Side-chain preferences of a nanobody directed at a LuxR family protein

The target is a bacterial regulatory protein of the LuxR family, from Oxalobacteraceae.

Target sequence: MYILENRPLMLAPREQGYLLRVIEAAPRAGGSHDLFLWTQGEFQALLPHQIMVCLHFDGAGQVRHAACLHGGTADAALLGRLADPQRGLAPRLARHHRCSGGAAPPPALLEELRHTGLQHMMGRGSDDLPGGASFFALFGLPQAPAAQQLYLLDLLLPYLHMALLRLAGGPAAAPAMRAASVREVEILRWVKEGKSNHEIGAILGISGWTVKSHLQRIYKLLEVANRTQAVSRGIALRWFEQHAA

Starting nanobody sequence: QVQLQESGGGLVQAGGSLRLSCTTSGFTFSILGLSWFRQAPGEEREFVGAIAAIGGSTDYADSVKGRFTISRDNAKNTFYLQMNSLKTEDTAVYYCAASKFTLLPSRRPDDYEYWGQGTQVTVSS

The site centres on a target strand, R64 to L69, and its adjoining loops, together with helical segments around S32 to F36, A76 to A83, and R166 and L167. Residues are numbered sequentially along each chain, without an antibody numbering scheme, and every mutation is in the nanobody. All structures and binding outcomes described here are computed rather than measured.

(1) The first round changes S to M at position 30 in CDR1 and I to Y at position 54 in CDR2. S30 only grazes target A76, while I54 rests against target L79, A83 and D84. In short, the pair is predicted to bind worse than the starting design, which remains the parent sequence. The variant cannot be placed reliably on the target. Tyrosine may be too large for the space isoleucine fills, but neither mutation is tested alone.

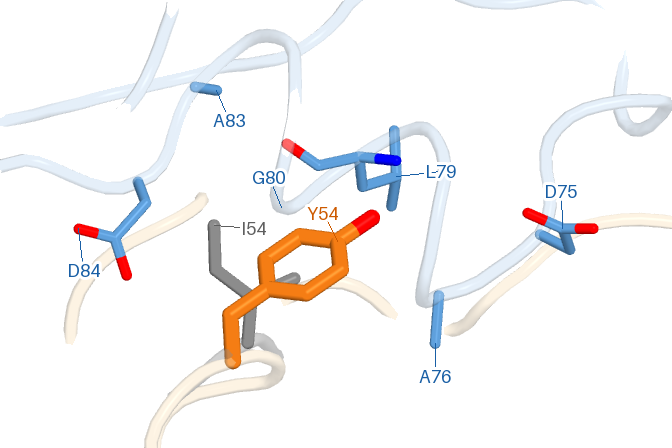
I to Y at position 54, overlaid on the parent pose near target L79, A83 and D84, with the old side chain gray, the new one orange and target residues blue. Dashes in these pictures mark polar contacts in a single prediction; the text follows the consensus of the predictions, so the two can differ.

(2) Two CDR3 mutations follow, L to V at position 103 and R to N at position 108. L103 lies along target A66 to C68, with a backbone hydrogen bond to A66, and R108 touches target G169. Predicted affinity improves, and the variant becomes the parent sequence. V103 keeps the strand contacts and adds target A83. N108 hydrogen-bonds to the backbone of target R166 and L167, and the backbone of nanobody D111 gains a bond to target S32. Removing a positive charge near target R166 may help, although this round cannot apportion the credit.

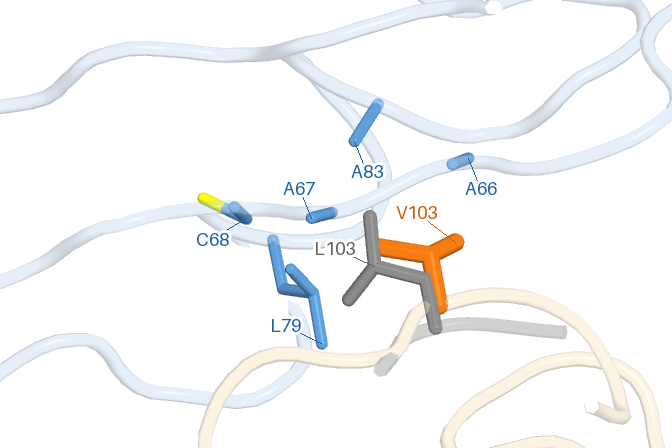
L to V at position 103, with target A66, A67, C68 and A83.

(3) This round changes D to H at position 110, where aspartate touches target G30 and shares a backbone hydrogen bond with target S32. Binding with histidine is predicted to improve, and the mutation is carried forward. The backbone bond persists and the G30 contact disappears, so the contacts do not explain the gain.

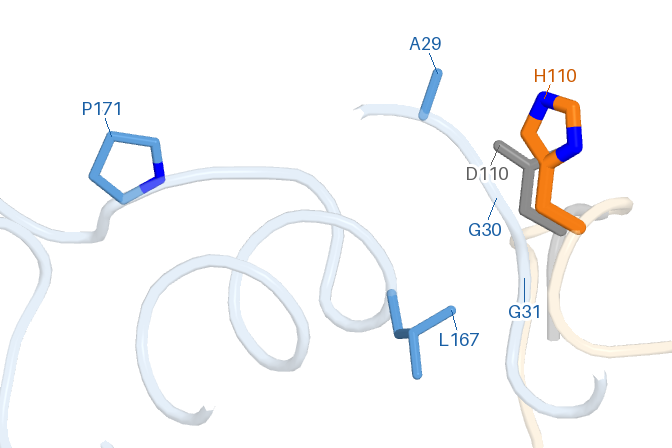
D to H at position 110, with target A29, G30, G31 and L167.

(4) T to S at position 102 is combined with S to K at position 106. Both original residues are marginal contacts, T102 with target A66 and S106 with target H65 and L167. The predicted result is much worse binding, and the parent sequence stands. No dependable pose emerges. Lysine may be too long or unfavorably charged here, or threonine may help to shape the loop.

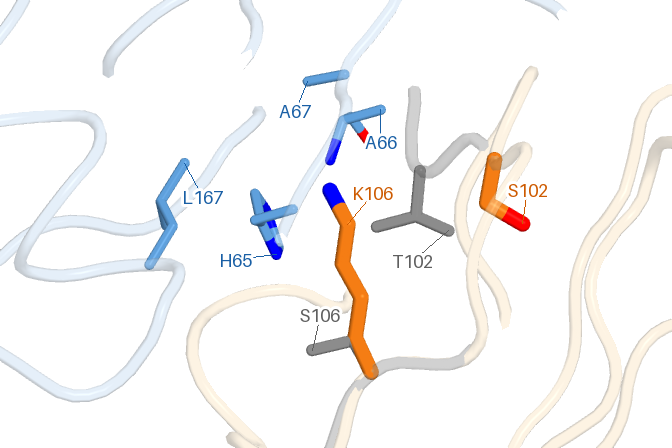
T to S at position 102 and S to K at position 106, overlaid on the parent pose near target H65, A66 and L167.

(5) Next comes N to R at position 108, restoring the starting residue where asparagine bonds to the backbone of target R166 and L167. Computed affinity declines sharply from that of the parent sequence, so N108 stays. The nanobody shifts, and its D111 loses contact with target L167. Arginine lies against target H65 and R166 and bonds to the backbone of target L164. Its proximity to the like charge of R166 suggests that repulsion outweighs these new contacts.

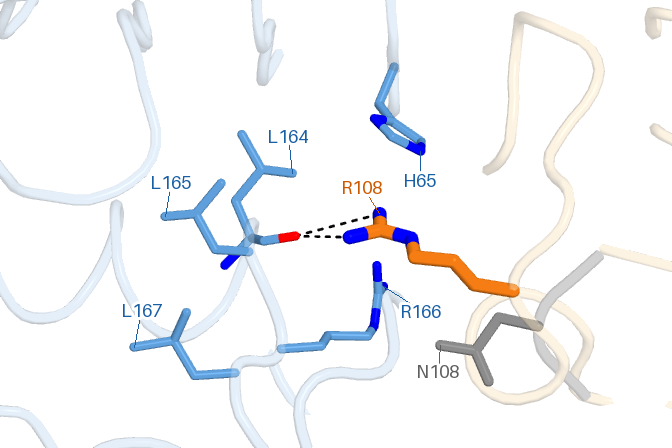
N to R at position 108, with target H65, L164, R166 and L167.

(6) The mutation I to L at position 31 alters a CDR1 residue that sits against target D75, A76 and L79. Binding with leucine is expected to worsen, and isoleucine is retained. L31 keeps A76 and L79 but loses D75. Elsewhere the packing rearranges, and nanobody N108 and H110 lose their bonds to target R166 and S32, respectively. Since leucine and isoleucine are isomers, shape probably matters here as well as hydrophobicity.

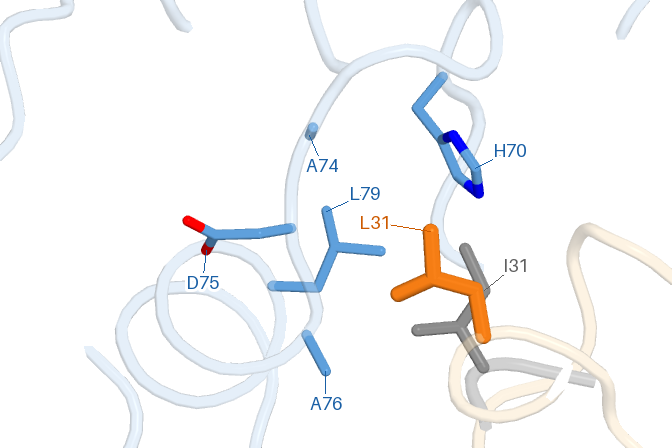
I to L at position 31, with target D75, A76 and L79.

(7) The same contact with target D75, A76 and L79 is now varied by I to E at position 31. In brief, modelled binding is much worse, and the parent sequence is unchanged. The model yields no trustworthy pose. Glutamate would plausibly bring a negative charge against a largely nonpolar patch and close to the acidic D75.

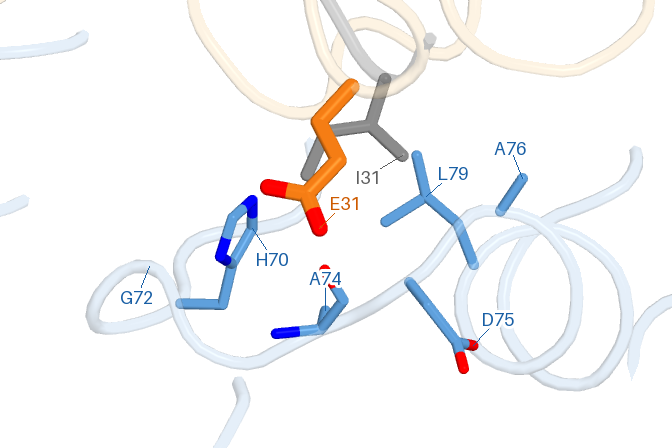
I to E at position 31, overlaid on the parent pose near target D75, A76 and L79.

(8) This round pairs S to W at position 106 with N to D at position 108. S106 brushes target H65 and L167, while N108 bonds to the target backbone at R166 and L167. Predicted affinity falls far below that of the parent sequence, and neither mutation is kept. W106 meets target H65 and A168, but D108 makes no stable contact, and nanobody H110 and D111 lose their bonds to target S32. Tryptophan's bulk or aspartate's charge could each disturb the loop.

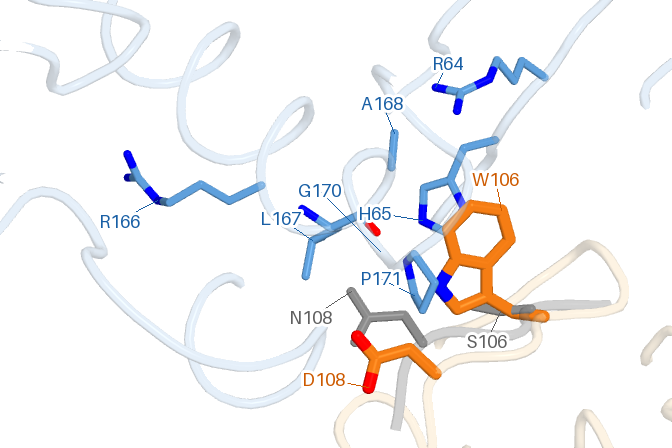
S to W at position 106 and N to D at position 108, with target H65, R166, L167 and A168.

(9) The mutation D to N at position 111 replaces a residue that touches target L167 and bonds through its backbone to target S32. Modelled binding with asparagine improves greatly, giving a new parent sequence. N111 preserves these contacts and adds a hydrogen bond to the L167 backbone, although nanobody F101 loses contact with target H33. Unlike a carboxylate, an amide can donate a hydrogen bond to a backbone carbonyl, and it is less costly to bury, which may explain the gain.

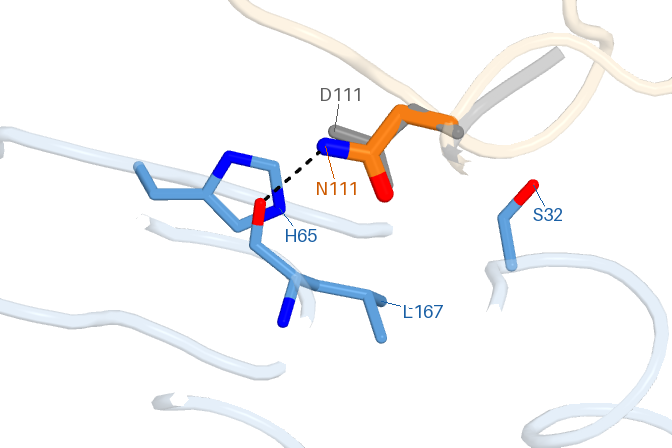
D to N at position 111, with target S32, H65 and L167.

(10) L to E at position 104 accompanies N to H at position 108. L104 nestles among target V63, H65, A66 and P85, and N108 bonds to the backbone of target R166 and L167. The pair is expected to bind much worse and is set aside. Its pose is too uncertain to interpret. A charge in leucine's mostly nonpolar surroundings is a plausible cause, though histidine may contribute.

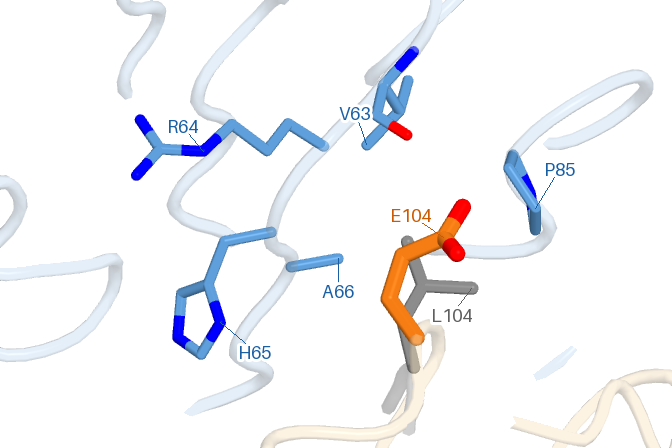
L to E at position 104, overlaid on the parent pose near target V63, H65, A66 and P85.

(11) Here the mutations are F to L at position 101 and E to Y at position 113. F101 contacts target S32, F36 and L69 and pairs its backbone with target C68, while E113 bonds to target S32 and touches H33. Computed affinity drops steeply, leaving the parent sequence in place. No reliable complex is obtained. The loss of aromatic packing, of the glutamate hydrogen bond, or of both could be responsible.

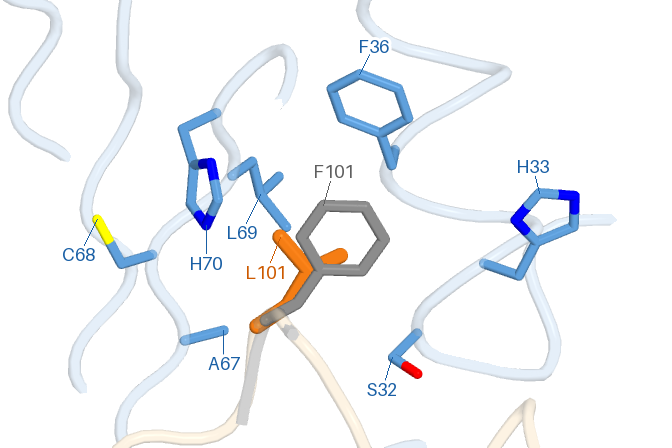
F to L at position 101, overlaid on the parent pose near target S32, F36, C68 and L69.

(12) F to N at position 101 is combined with N to F at position 111. F101 lies against target S32, F36 and L69, and N111 bonds to target S32 and L167. Binding with this exchange is predicted to worsen greatly, and it is not adopted. The placement is again uncertain. The exchange would put a polar group on a hydrophobic surface and a ring where an amide bonds, and either may be harmful.

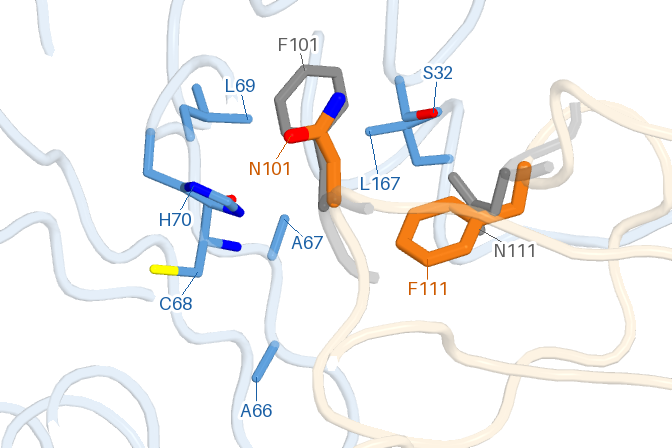
F to N at position 101 and N to F at position 111, with target S32, C68, L69 and L167.

(13) L to E at position 104 now appears alone, replacing the leucine that contacts target V63, H65, A66 and P85. Put briefly, predicted binding is much worse, and L104 remains. No convincing pose is found. Glutamate therefore suffices for a large predicted loss without the histidine of round 10, probably because burying its charge is costly.

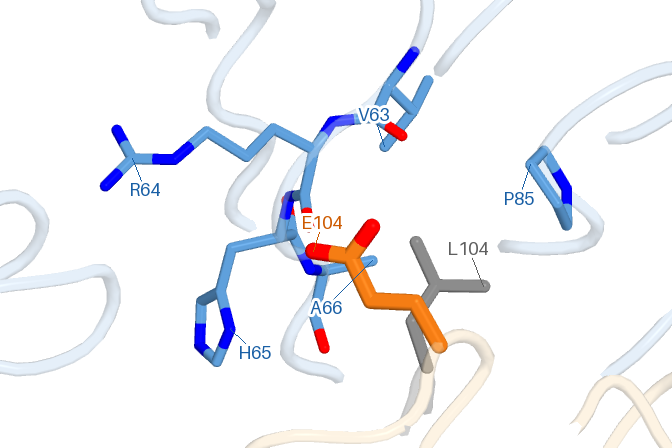
L to E at position 104 alone, overlaid on the parent pose near target V63 to A66 and P85.

(14) The mutation N to M at position 108 removes the amide that bonds to the backbone of target R166 and L167. Predicted affinity shows no real departure from the parent sequence, which keeps N108. Methionine touches target G169 instead, while nanobody F101, V103 and H110 gain contacts with target H33, C68 and G31, respectively. The amide's bonds thus seem replaceable in this background, and avoiding charge may matter more.

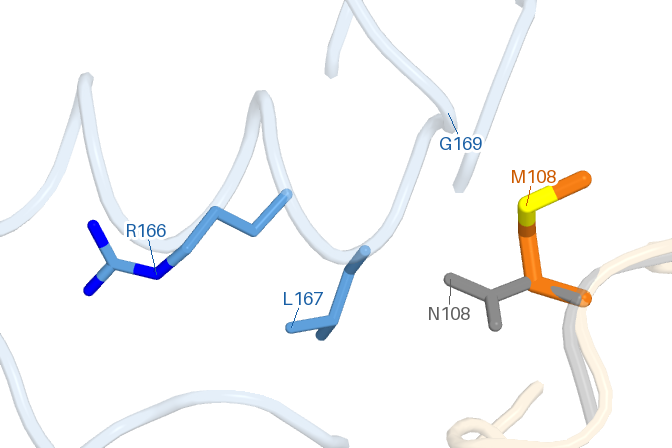
N to M at position 108, with target R166, L167 and G169.

(15) This round joins L to G at position 104 with H to D at position 110. L104 contacts target V63, H65, A66 and P85, and H110 shares a backbone bond with target S32. Binding with the pair is expected to worsen, so neither is retained. G104 only skims A66, whereas D110 keeps the backbone bond. Lost hydrophobic packing and the reversal of round 3 may both contribute.

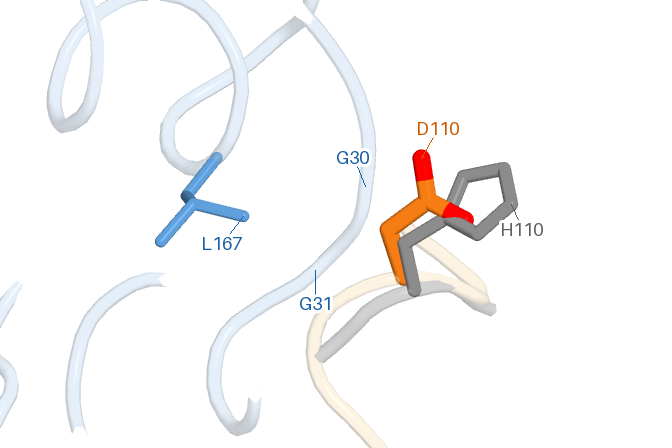
H to D at position 110, with target G30, G31 and L167.

(16) The mutation S to Y at position 106 replaces a serine in light contact with target H65 and L167. The computed outcome is much worse binding, and the parent sequence stands. The nanobody adopts a different pose, with Y106 against target S32. Together with rounds 4 and 8, this suggests that large side chains are poorly accommodated here.

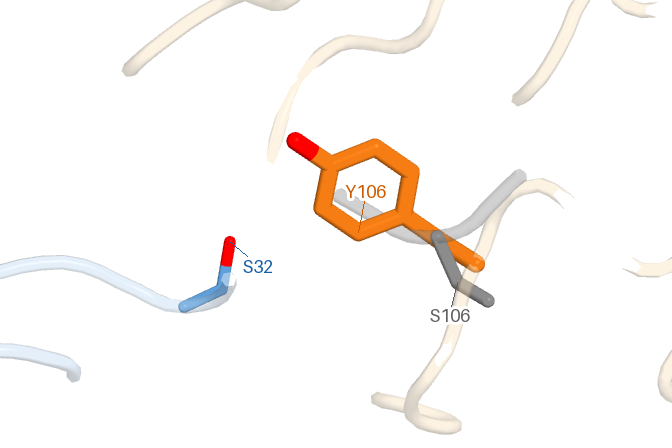
S to Y at position 106 near target S32, with the parent overlaid on the variant's pose.

The best design is the parent sequence established in round 9, which is predicted to bind far better than the start and has a confidently modelled interface. It carries L to V at position 103, R to N at position 108, D to H at position 110 and D to N at position 111.

Final sequence: QVQLQESGGGLVQAGGSLRLSCTTSGFTFSILGLSWFRQAPGEEREFVGAIAAIGGSTDYADSVKGRFTISRDNAKNTFYLQMNSLKTEDTAVYYCAASKFTVLPSRNPHNYEYWGQGTQVTVSS

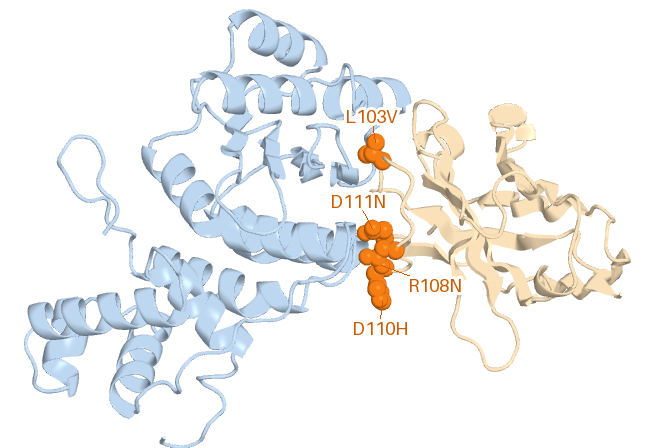
The whole final complex, with the target pale blue, the nanobody pale orange and side chains that differ from the start as orange spheres.

The predictions favor a nanobody whose CDR3 pairs with the target strand through the backbone at positions 101 and 103, supported by hydrophobic side chains. These are isoleucine at 31, leucine at 104 and, on evidence from paired mutations only, isoleucine at 54, phenylalanine at 101 and valine at 103. Near target S32, R166 and L167, they favor asparagine or methionine at 108, histidine over aspartate at 110 and especially asparagine at 111, while nanobody E113 maintains a hydrogen bond to S32. They disfavor glutamate at 31 or 104, arginine at 108, and a bulky replacement for the small serine at 106.